User: The target is a Colicin D C-terminal domain-containing protein from Cyanobacteriota.

Target sequence: MILISERQLQKKFKHAADFGISGDYNLQTATAFAANIKAHVQQVRVQVISGTYRTQPVTHHFDPKTNLDVIVDKTDNYISGWRLNSFQVQAVITTGKLGGG

Starting minibinder: MTPDERRMVRLQISYARAFARLVRMEKRGESNRSLRRQSRFIGRIIAMLQRQAARMERVARASGEPESDDKPEAEAARGLAKENQ

Model: All structures and binding effects here are computed by a model, not measured.

User: True or false: the binder with Q12L and K82S would outperform the starting design.

Model: False, the two are predicted to tie, so the starting design stays. Gln12 hydrogen-bonds to the target's Gln90, whereas Leu12 only grazes its Ile93. Ser82 trades lysine's faint contact with target Trp82 for a backbone hydrogen bond to target Arg54. The binder's Gln85 also settles against the target's His15 and Trp82, while its Tyr15 leaves target Pro64. These gains and losses may cancel.

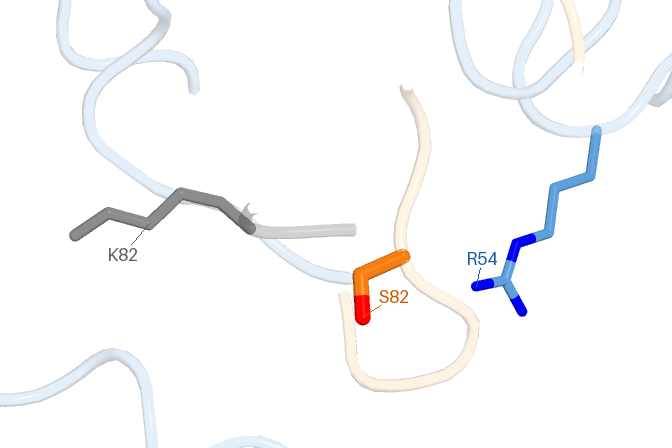
K82S beside target Arg54, with the old side chain gray, the new one orange and target residues blue. Here and below, any dashes link polar atoms that lie close in one sampled model; only those that persist from model to model count as bonds in the text.

User: Would E26D with E83W strengthen the binder's grip?

Model: No, the predicted grip is far weaker. Beforehand, Glu26 forms a salt bridge with target Arg45 and Glu83 rests on target Trp82; the variant cannot be placed reliably. Aspartate keeps the charge but may lack the reach, and tryptophan adds considerable bulk. Either could be responsible.

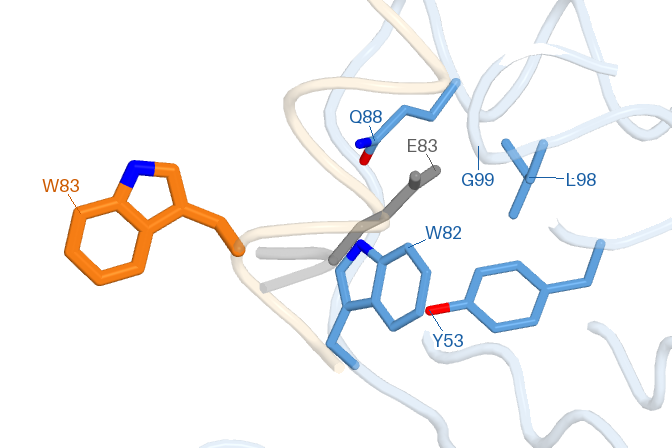
E83W among target Tyr53, Trp82, Gln88, Leu98 and Gly99.

User: Is binding better after Q12Y, E26K and Q85E, or not?

Model: It is predicted to be far worse. No dependable binding arrangement emerges. The mutations remove the partners of target Gln90 and Arg45 and charge the loosely contacting tail. Lys26 might repel the similarly positive target Arg45, but its effect is not isolated.

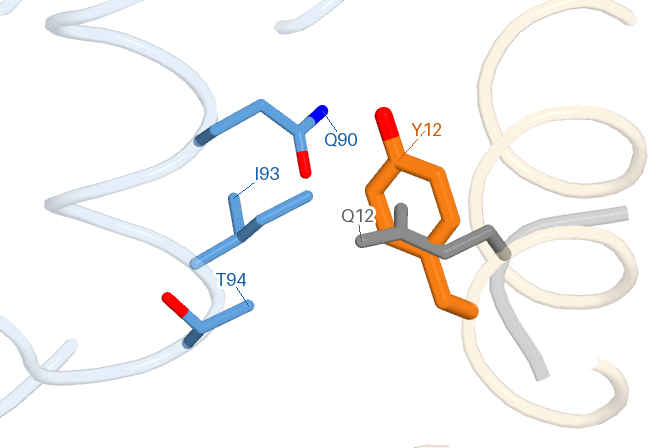
Q12Y near target Gln90, Ile93 and Thr94.

User: Where does the variant with E26N and Q85I stand relative to the best design so far?

Model: Behind it in predicted binding. The binder sits differently: instead of bridging to target Arg45, position 26 hydrogen-bonds to the backbone of target Gln28 and lies against that residue and nearby Thr31. Ile85 keeps none of glutamine's light contacts. A neutral asparagine plausibly holds the original site less well.

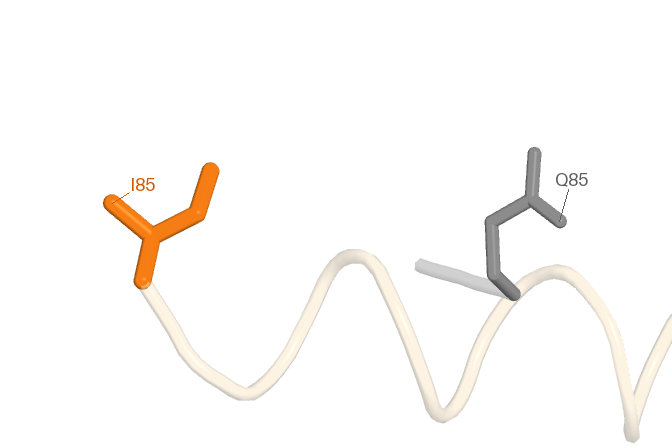
Q85I, with no target residue close enough to draw.

User: True or false: E67F with E73A would outperform the best design so far.

Model: True, it is predicted to bind better, and both mutations carry forward. Neither position 67, in a binder loop, nor 73, in its third helix, touches the target consistently before or after, so the contacts do not explain the gain.

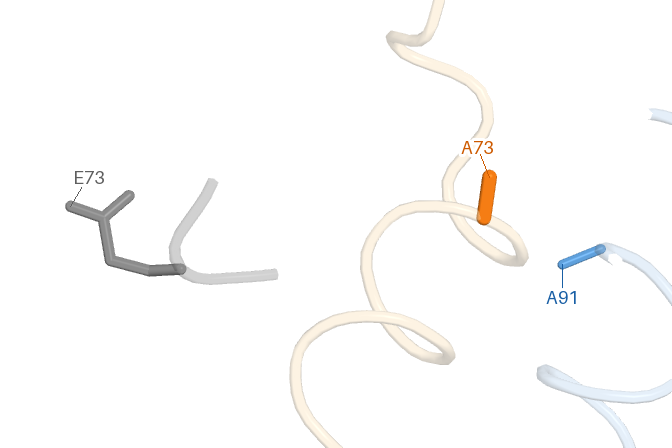
E73A with target Ala91.

User: Would L35K with A77I tighten the hold on the target?

Model: No, the modelled hold weakens. Position 35 skims target Val44 as either leucine or lysine, and Ile77 brushes target Gly100 where alanine has no lasting contact. Such small differences leave the decline unexplained.

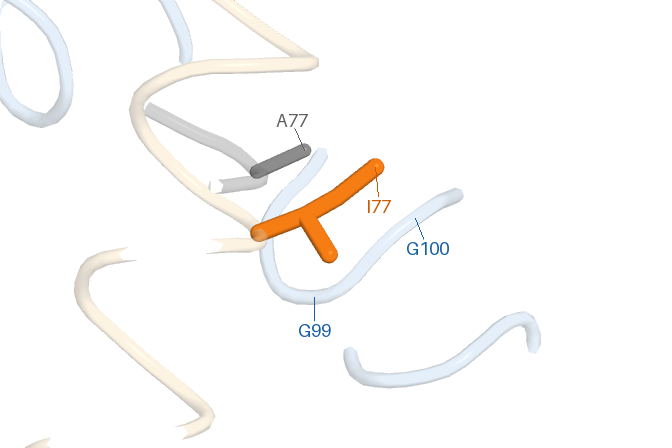
A77I near target Gly99 and Gly100.

User: Is binding better after I46H and N84H, or not?

Model: No, it is computed to be much worse. Ile46, in the binder's second helix, nestles against the target's Gln47, Ile49 and Ile93, while Asn84 makes only glancing contacts. With both histidines, the binder's placement is uncertain. A polar ring probably suits that largely hydrophobic patch poorly, though N84H may contribute.

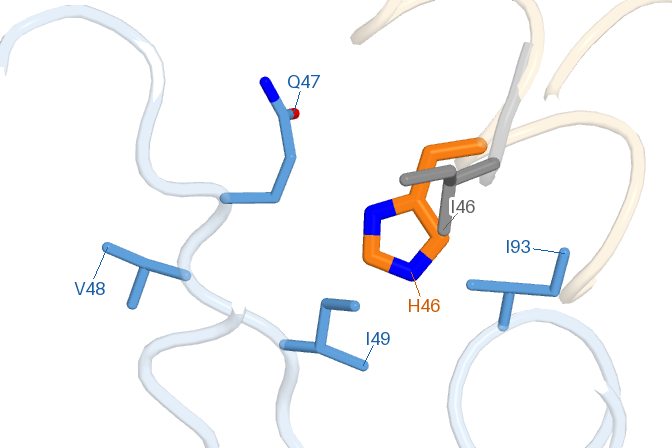
I46H with target Gln47, Val48, Ile49 and Ile93.

User: Where do Y15E and E75Q leave the binder against the best design so far?

Model: Far behind in predicted binding. Tyr15 lies against target Ile93 and Glu75 against target Phe87, but the variant yields no trustworthy complex. Replacing an aromatic ring with a charge beside isoleucine is a likely cost, although it cannot be separated from E75Q.

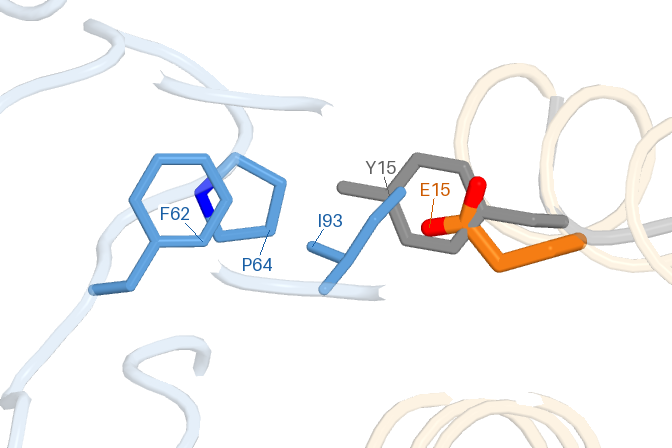
Y15E near target Phe62, Pro64 and Ile93.

User: True or false: Q50I with E75L would beat the best design so far.

Model: False, it is expected to bind far less well. Gln50 hydrogen-bonds to the backbone of target Val92 and leans on target Thr94; an isoleucine side chain cannot make that bond. This may matter, but the partner of target Phe87 changes too, and the new contacts are too uncertain to read.

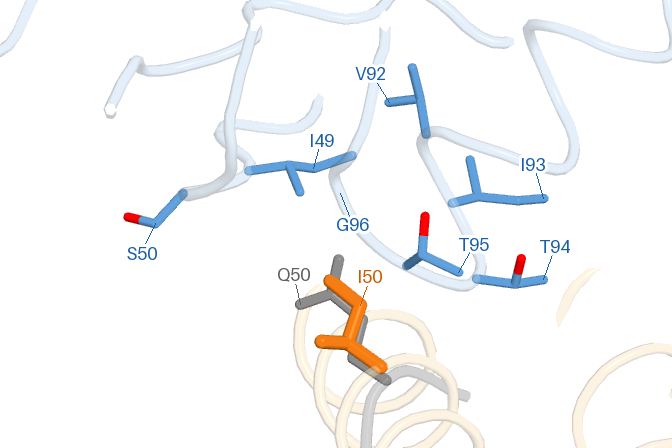
Q50I with target residues including Val92, Ile93 and Thr94.

User: Would R36I with A76M strengthen the grip?

Model: No, it loosens the predicted grip. Ile36 meets target Val44 just as arginine does, and position 76 shifts its slight contacts from the target's Gln88 and Leu98 to its Gly99 and Gly100. The contacts offer no clear cause.

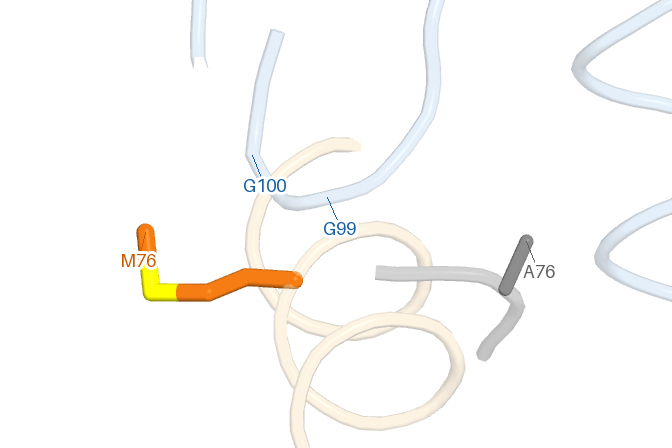
A76M beside target Gly99 and Gly100.

User: Is binding better after F19V and P72M, or not?

Model: Far better, the prediction says, and both mutations are kept. Phe19, in the binder's first helix, covers the target's Pro64 and Lys65. Val19 retains the proline contact, and the binder's Val23 now meets the lysine. Position 72 has no stable contact either way. The smaller valine may let the helix seat better against this target loop, but the credit belongs to the pair.

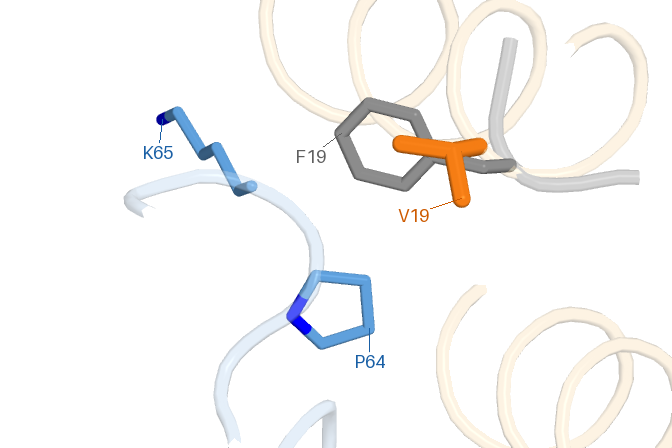
F19V beside target Pro64 and Lys65.

User: Where does the variant with E26Q, G43D and A53I stand?

Model: Far behind the best design so far in computed binding. Beforehand, Glu26 forms salt bridges with the target's Arg45 and Lys65, Gly43 makes a backbone hydrogen bond to target Gln47, and Ala53 touches target Thr94. The variant finds no convincing position. Lost charge and crowding at the two small residues are both plausible causes.

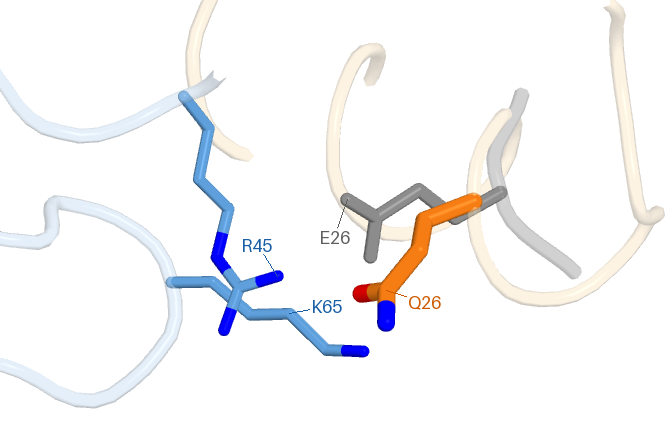
E26Q near target Arg45 and Lys65.

User: True or false: Q12L, D69L and M72P together would outperform the best design so far.

Model: True, predicted binding improves, and all three carry forward. Leu69 rests on target Thr94, where Asp69 has no steady partner. The binder shifts, bringing its Phe67 onto target Thr95 and its Glu57 into a salt bridge with target Lys97. Leu12 gives up the hydrogen bond to target Gln90 and only grazes the target's Ile93 and Thr94, while the restored Pro72 stays out of steady contact. Since Q12L also appears in the first trial's tie, the newly engaged loop is an attractive explanation, though unproven.

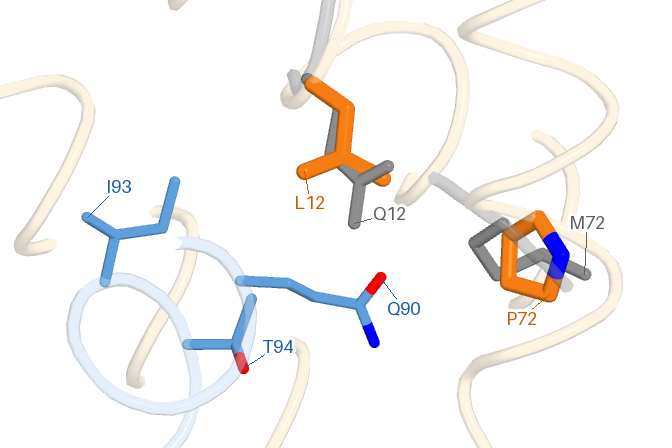
Q12L and M72P with target Gln90, Ile93 and Thr94.

User: Would Y15V, I42M and A73F strengthen the binder's hold?

Model: No, the modelled hold weakens greatly. Met42 keeps the contact with target Gln47 and adds target Pro64, and Phe73 presses on the target's Gln90 and Thr94, where alanine only skims the former. Yet Val15 loses tyrosine's contact with target Ile93, and the binder's Ile46 loses it too. Added packing elsewhere apparently fails to make up for uncovering that hydrophobic residue.

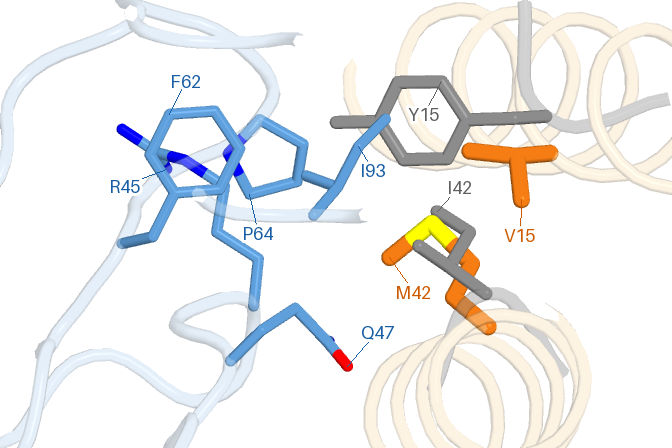
I42M and Y15V among target Arg45, Gln47, Phe62, Pro64 and Ile93.

User: Is binding better after I46E and F67I, or not?

Model: It is predicted to be far worse. Glu46 still meets target Gln47 but loses the target's Ile49 and Ile93, consistent with a charge being unwelcome on a nonpolar surface. Ile67 loses phenylalanine's contact with target Thr95, and the bridge from binder Glu57 to target Lys97 disappears, so both mutations may contribute.

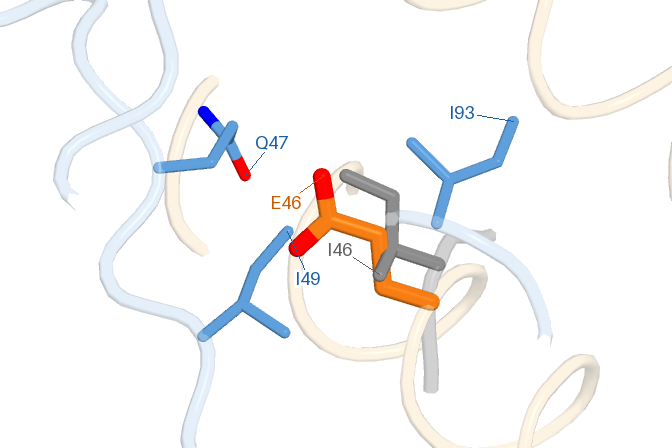
I46E beside target Gln47, Ile49 and Ile93.

User: Where do G43S and L69Y put the binder relative to the best design so far?

Model: Behind it in expected binding. Ser43 preserves the backbone hydrogen bond to target Gln47. Tyr69 lies on target Gln90 instead of Thr94, which the binder's Met8 now meets. Binder Phe67 and Glu57 lose target Thr95 and Lys97, respectively. The larger tyrosine may displace the loop, although serine could also play a part.

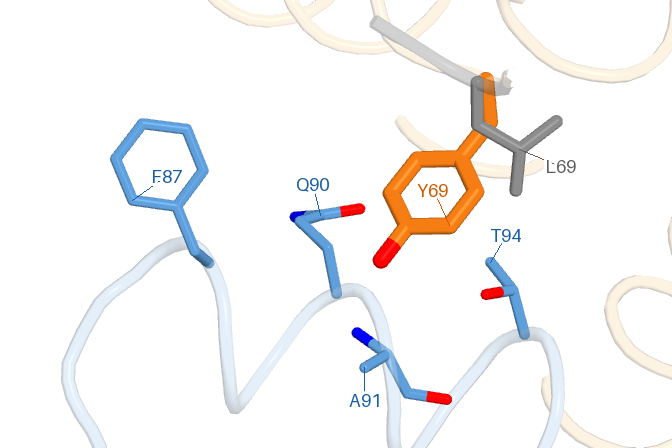
L69Y with target Phe87, Gln90, Ala91 and Thr94.

User: Which design is best overall?

Model: The one from the thirteenth trial, predicted to bind far better than the start. It carries Q12L, F19V, E67F, D69L and E73A.

Final sequence: MTPDERRMVRLLISYARAVARLVRMEKRGESNRSLRRQSRFIGRIIAMLQRQAARMERVARASGEPFSLDKPAAEAARGLAKENQ

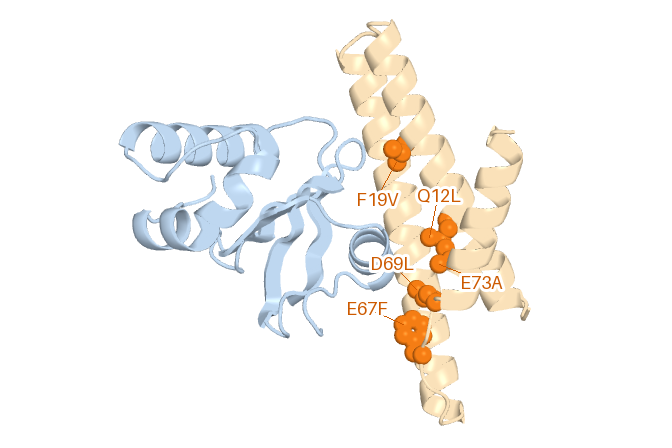
The final complex, with the target pale blue, the binder pale orange and side chains that differ from the start as orange spheres.

User: What does this target want from a binder?

Model: The predictions favor hydrophobic cover for target Ile93, supplied by the binder's Tyr15, Ile46 and Leu49, with Ile46 also reaching target Ile49. Compact valines at binder positions 19 and 23 suit the target's Pro64 and Lys65, while nonpolar Phe67 and Leu69 in the binder's loop meet target Thr95 and Thr94.

Around that packing, they favor matched polar groups: glutamate at 26 for the target's Arg45 and Lys65, glutamate at 57 for its Lys97, and glutamine at 50 for its Val92 backbone. The binder's small Ser39 and Gly43 make backbone hydrogen bonds to target Gln47.

They disfavor variants that put polar or charged residues at binder position 46, remove the ring at 15, replace Glu26 or Gln50, or pull the loop off the target's threonines. Because every trial combines mutations, each of these preferences is an inference.